The starting design is a 69-residue minibinder set against profilin, an actin-binding protein. It lays a small sheet across the target's strands and a neighbouring helix, with a helix of its own alongside.

Target sequence: MDPGPDTIFHLGCTTSVQLQTCPSCVCREASLGVDNISPPKDKVKMNQLQNLLHDALISTEHVEHCCILRRKDVSLRASSVGFTLYQDQIQMFVDAFKNPPQTREDGLYFEDRHYKCVRADKNAVYAKCGKRGLVIVRTGSLLIVGTYNDNMYPSVCVEAVEKLADYFKEKGK

Starting binder: QELSPKELNEFSEKILKEKFPNKKPDEIFILAIKKKGNYILAYYIVNDPNYGKPKRVPFKTIEEAEEKL

At the centre, the binder's Phe29, Leu31 and Tyr44 cover a largely hydrophobic patch formed by the target's Val118, Tyr126 and Val158. The binder's first helix leans on the target's Tyr153, and salt bridges flank the patch. Throughout, residues numbered above 100 belong to the target, and edited residues to the binder.

All structures and binding outcomes here are computer predictions, not measurements. Each round edits the best design so far, the incumbent, and is compared with it.

Round 1 puts isoleucine in place of Tyr44, which lies on the second strand against the target's Val118, Arg119 and Tyr126. The predicted effect is strongly negative. Isoleucine only grazes Cys117 and Val118, the binder shifts, and its Ile28 loses a backbone hydrogen bond to Lys128. A short, branched side chain probably cannot span the surface the ring covers.

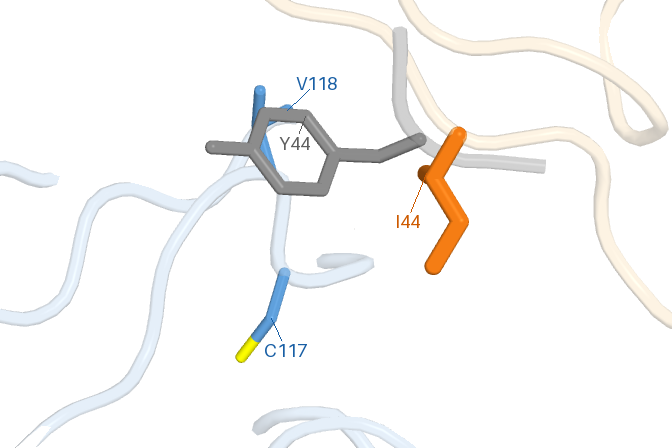
Isoleucine in place of Tyr44 near the target's Cys117 and Val118, with the old binder overlaid on the new pose (old side chain gray, new orange, target residues blue). Dashes in these pictures mark polar contacts in a single prediction; the text counts only contacts that most of the models share.

Round 2 tries lysine in place of Asn9, isoleucine in place of Lys34 and phenylalanine in place of Tyr44. Asn9 rests on Tyr153, Lys34 hydrogen-bonds to Glu159 through its backbone, and Tyr44 covers the central patch. The variant ranks far lower. It has no reliable docking position, so the contacts cannot show which edit matters.

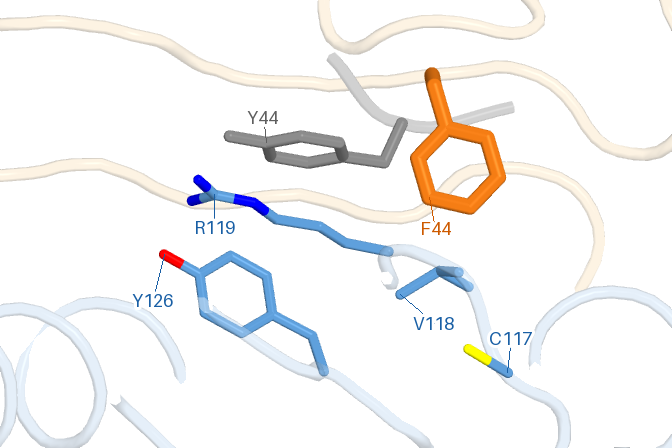
Phenylalanine in place of Tyr44, overlaid on the incumbent's pose beside the target's Cys117, Val118, Arg119 and Tyr126.

Round 3 puts glutamate in place of Pro25, a loop residue that just brushes Lys128. This is predicted to strengthen binding, and the variant becomes the incumbent. Glu25 makes a backbone hydrogen bond to Lys128 and packs against Gly130 and Lys131. Removing proline's rigid ring may let the loop settle, and an acid plausibly suits the nearby lysines.

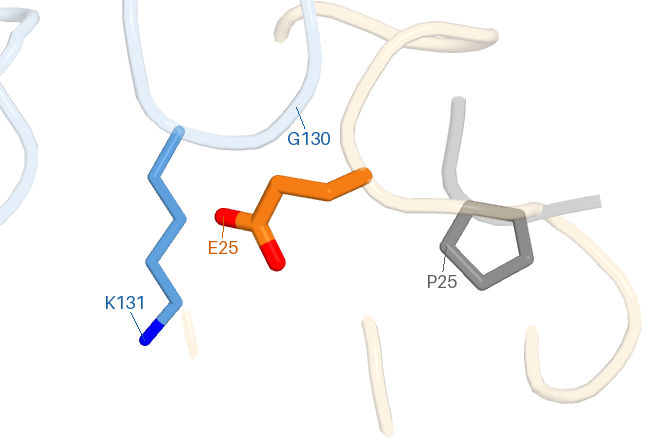
Glutamate in place of Pro25, with the target's Gly130 and Lys131.

Round 4 brings asparagine in place of Glu27, histidine in place of Lys34 and valine in place of Tyr51. In the incumbent, Glu27 forms a salt bridge with Lys116, and Lys34 hardly reaches Glu159. Tyr51, in a loop, packs on Arg104 and hydrogen-bonds to Asp121 and the backbone of Ala120. Predicted binding weakens sharply. Asn27 offers Lys116 only a hydrogen bond, His34 stays marginal, and Val51 loses steady contact. Both the lost charge and the lost tyrosine could contribute.

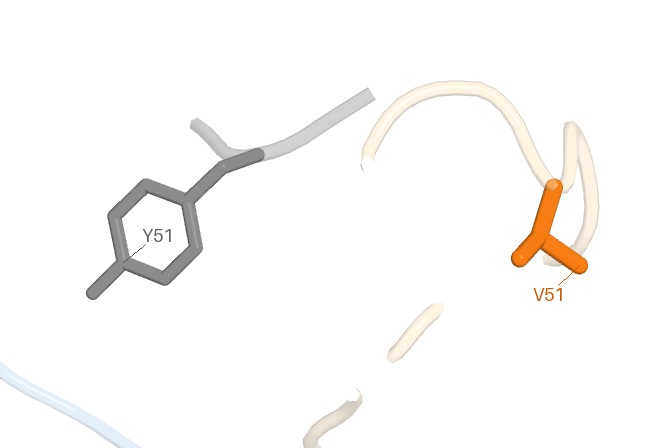
Valine in place of Tyr51, with the old binder overlaid on the new pose and no target residue near enough to draw.

Round 5 puts phenylalanine in place of both Tyr44 and Arg56. Tyr44 now hydrogen-bonds to Arg119 as well as packing there, while Arg56, on the third strand, sits close to that same positive charge. The pair ranks much lower. Phe44 keeps the packing without the hydrogen bond, Phe56 scarcely meets Arg119, and the binder's Asp26 loses hold of Lys128 through Gly130. The tyrosine hydroxyl may matter, though the edit at 56 confounds that reading.

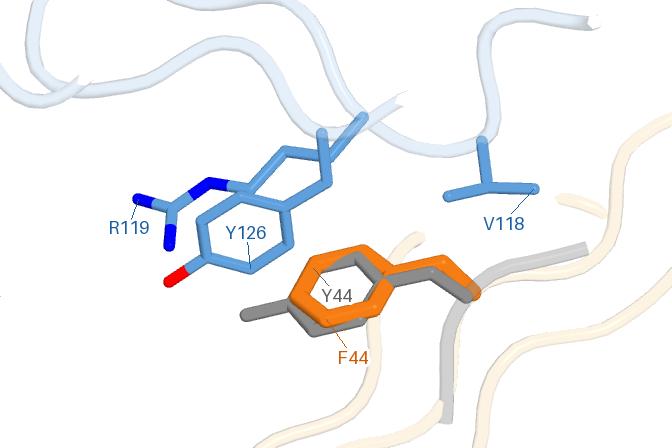
Phenylalanine in place of Tyr44, with the target's Val118, Arg119 and Tyr126.

Round 6 tests glutamine in place of Glu25, tyrosine in place of Asp26 and tryptophan in place of Ile45. Glu25 lies along Lys128, Gly130 and Lys131; Asp26 pairs with Lys116 and nestles against Lys128 through Gly130; Ile45 grazes Val118. The predicted effect is heavily negative. Gln25 keeps only its backbone bond, Tyr26 skims Lys116, and Trp45 finds no lasting partner. The unedited Glu27 also loses its salt bridge. Stripping acids from a loop that faces lysines is a likely cause.

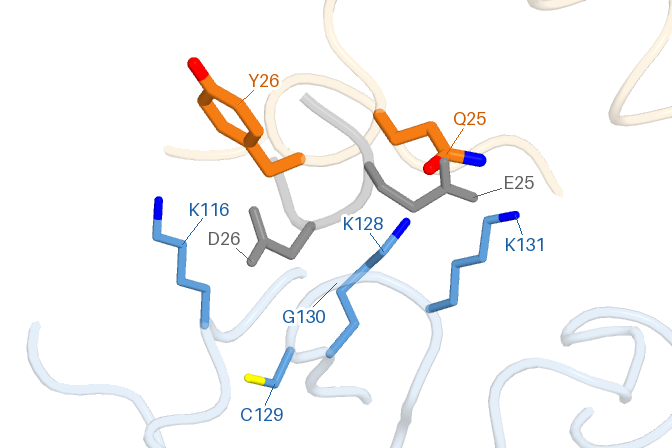
Tyrosine in place of Asp26 and glutamine in place of Glu25, with the target's Lys116, Lys128, Cys129, Gly130 and Lys131.

Round 7 puts valine in place of Ala32, whose backbone bonds to Ser155, and arginine in place of Lys35, which now only brushes Glu162. The variant ranks higher and takes over as incumbent. Val32 preserves the backbone bond, and Arg35 forms salt bridges with Glu162 and Asp166. Arginine's broad charged group may suit these acids, and valine favors strand structure, but neither edit can be credited alone.

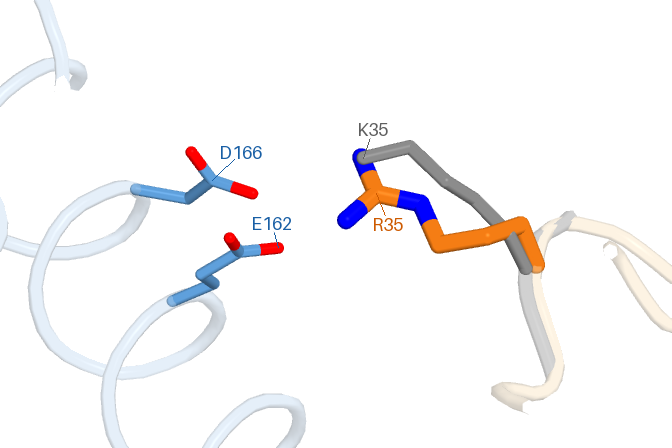
Arginine in place of Lys35, with the target's Glu162 and Asp166.

Round 8 uses phenylalanine in place of Ile33, which packs on Ser155 and Glu159, and glycine in place of Asn47, a loop residue lightly touching Arg104 and Glu105. Together they are predicted to weaken binding. Phe33 gains Val158 and Gly47 makes no steady contact. Elsewhere, Arg35 switches to Glu159 and Tyr51 loses its bond to Asp121. The bulkier ring or a looser loop may be unsettling its neighbours.

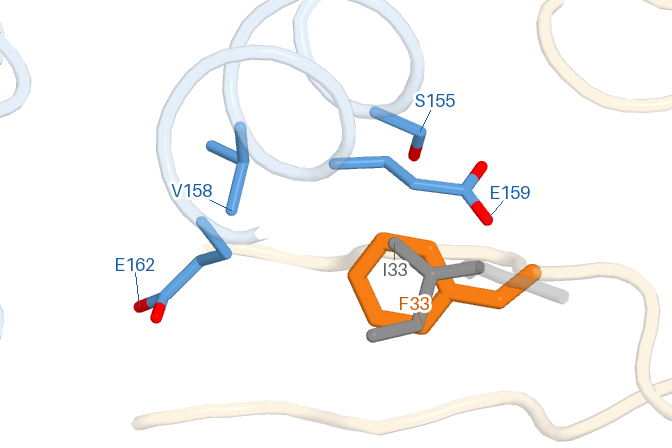
Phenylalanine in place of Ile33, with the target's Ser155, Val158, Glu159 and Glu162.

Round 9 puts lysine in place of Arg56, the positive residue near the target's Arg119. The predicted effect is neutral, and the incumbent stays. Lys56 makes no steady contact, and Arg35 loses its salt bridges. Either relief from repulsion offsets that loss, or neither matters much.

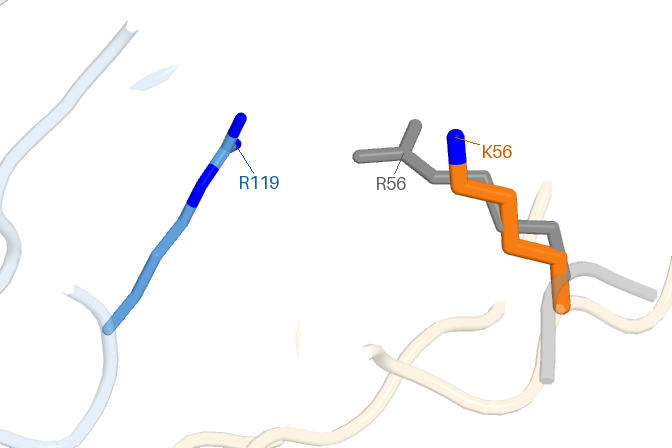
Lysine in place of Arg56, with the target's Arg119.

Round 10 tries serine in place of Leu31, which packs from the first strand onto Ser155 and Val158. The design ranks lower. Serine only skims Ser155, and although the binder's Ile30 gains a backbone bond to that residue, Val32 loses its own. A small polar side chain probably leaves this hydrophobic spot underfilled.

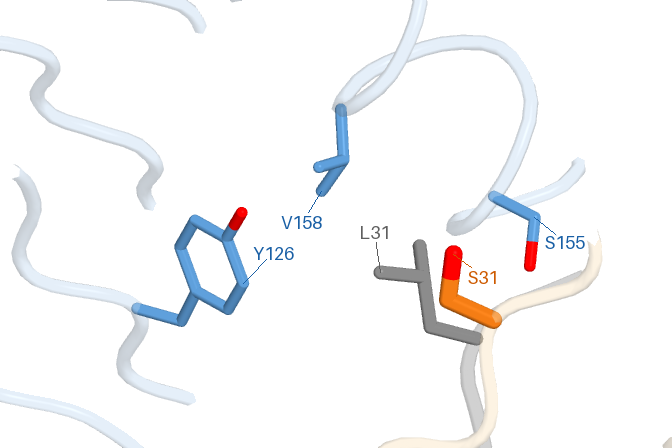
Serine in place of Leu31, with the target's Tyr126, Ser155 and Val158.

Round 11 puts aspartate in place of Glu25, which bonds to Lys128 through its backbone and rests on Lys131. Predicted binding is essentially unchanged, so Glu25 remains. Asp25 keeps the backbone bond and forms a salt bridge with Lys131, suggesting that either acid serves here.

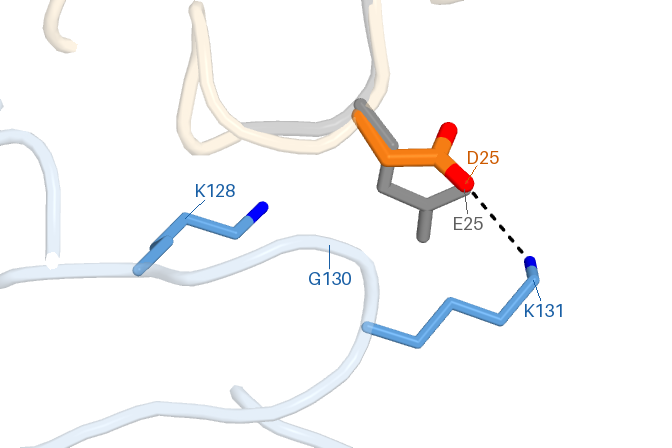
Aspartate in place of Glu25, with the target's Lys128, Gly130 and Lys131.

Round 12 combines lysine in place of Asn9, glutamate in place of Val32 and glycine in place of Arg35. The old residues respectively pack on Tyr153, bond to Ser155 through the backbone, and pair with Glu162 and Asp166. The ranking falls steeply. No trustworthy pose emerges. Adding an acid and removing a base near an acidic helix could be responsible, as could Lys9, which also appears in round 2.

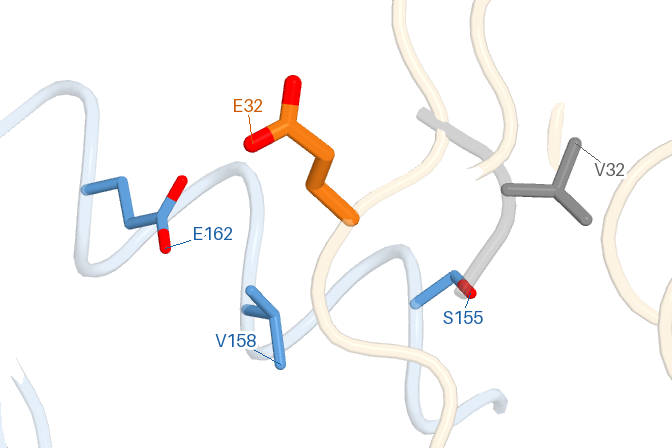
Glutamate in place of Val32, overlaid on the incumbent's pose beside the target's Ser155, Val158 and Glu162.

Round 13 introduces isoleucine in place of Glu27, tyrosine in place of Leu31 and lysine in place of Ile45. Glu27 pairs with Lys116, Leu31 sits on Ser155 and Val158, and Ile45 grazes Val118. The set is predicted to weaken binding greatly. The binder cannot be placed with confidence, so a lost salt bridge and crowding at position 31 are only candidate explanations.

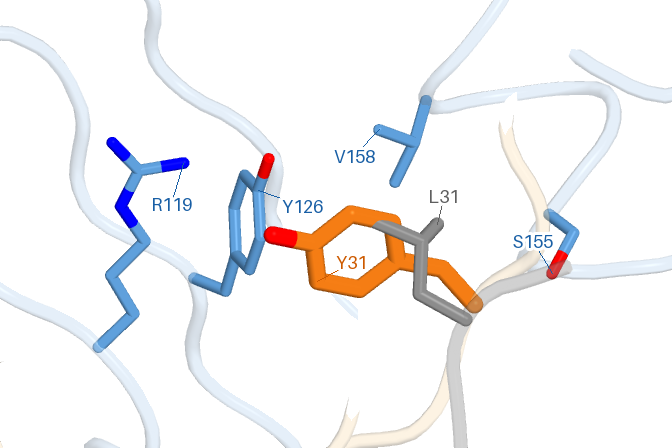
Tyrosine in place of Leu31, overlaid on the incumbent's pose beside the target's Arg119, Tyr126, Ser155 and Val158.

Round 14 puts glutamate in place of Pro5, which rests on Tyr153 from the first helix. The variant ranks about level, and the incumbent holds. Glu5 reaches Val156 as well as Tyr153, while Ile33 lets go of Ser155 and Arg35 of Asp166. This peripheral position appears tolerant.

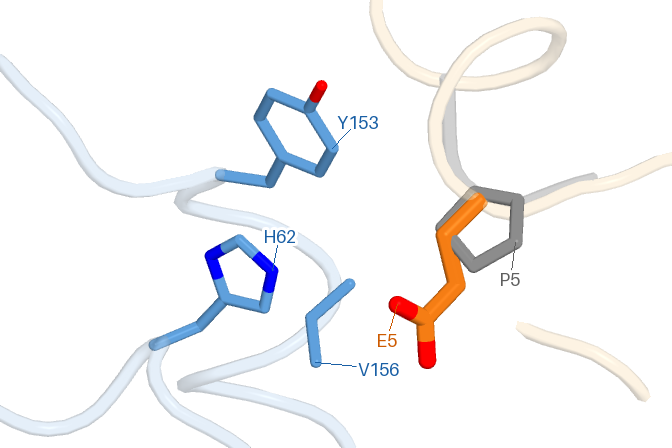
Glutamate in place of Pro5, with the target's His62, Tyr153 and Val156.

Round 15 puts aspartate in place of Pro5, leucine in place of Phe29 and valine in place of Pro58. Pro5 touches Tyr153; Phe29 packs on Val118, Tyr126, Lys128, Pro154 and Val158; Pro58, on the third strand, has no steady target contact. The predicted effect is positive, giving a new incumbent. Asp5 adds Val156, Leu29 keeps only Val118, Tyr126 and Lys128, and Val58 stays off the interface. Val46 gains Lys116, while Arg35 leaves Glu162 and Asp166. These contacts do not clearly explain the gain; leucine may fit more easily, or valine may steady the sheet.

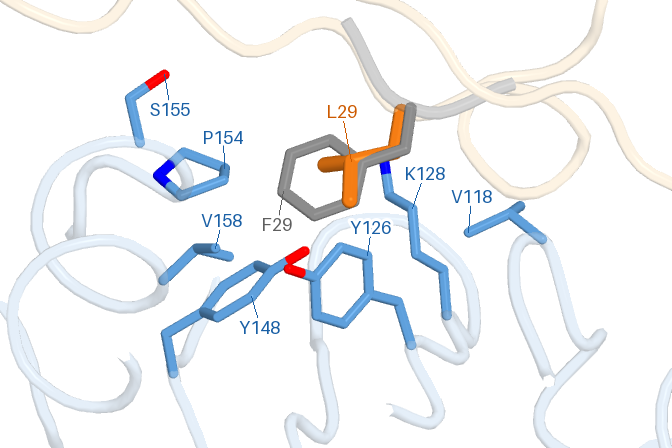
Leucine in place of Phe29, with the target's Val118, Tyr126, Lys128, Tyr148, Pro154, Ser155 and Val158.

This incumbent is the best design overall. It ranks far higher than the start, has a confidently predicted interface, and carries Asp5, Glu25, Leu29, Val32, Arg35 and Val58.

Final binder: QELSDKELNEFSEKILKEKFPNKKEDEILILVIKRKGNYILAYYIVNDPNYGKPKRVVFKTIEEAEEKL

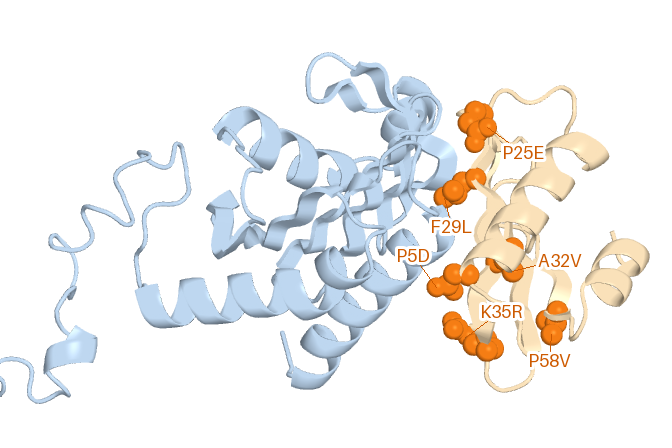
The final complex, with the target pale blue, the binder pale orange, and side chains that differ from the start as orange spheres.

Against this target, the predictions favor a hydrophobic centre with complementary charges around it. Leucine at binder positions 29 and 31 covers Val118, Tyr126 and Val158, and tyrosine at 44 both packs on and hydrogen-bonds to Arg119. An acidic loop at 25 to 27 suits Lys116, Lys128 and Lys131, with either acid accepted at 25. Backbone bonds from 28 to Lys128 and from 32 to Ser155 anchor the first strand.

At the edges, the favored design keeps Tyr51 by Asp121, Asn9 on Tyr153, and Arg35 facing the target's acidic helix, where its partner varies and ends as Glu159. Positions 5 and 56 allow some latitude. The clearest things to avoid are isoleucine at 44 and serine at 31, each predicted to weaken binding on its own. Removing the loop's acids or Tyr51, or placing lysine at 9, also looks unfavorable, though that evidence comes only from combined edits.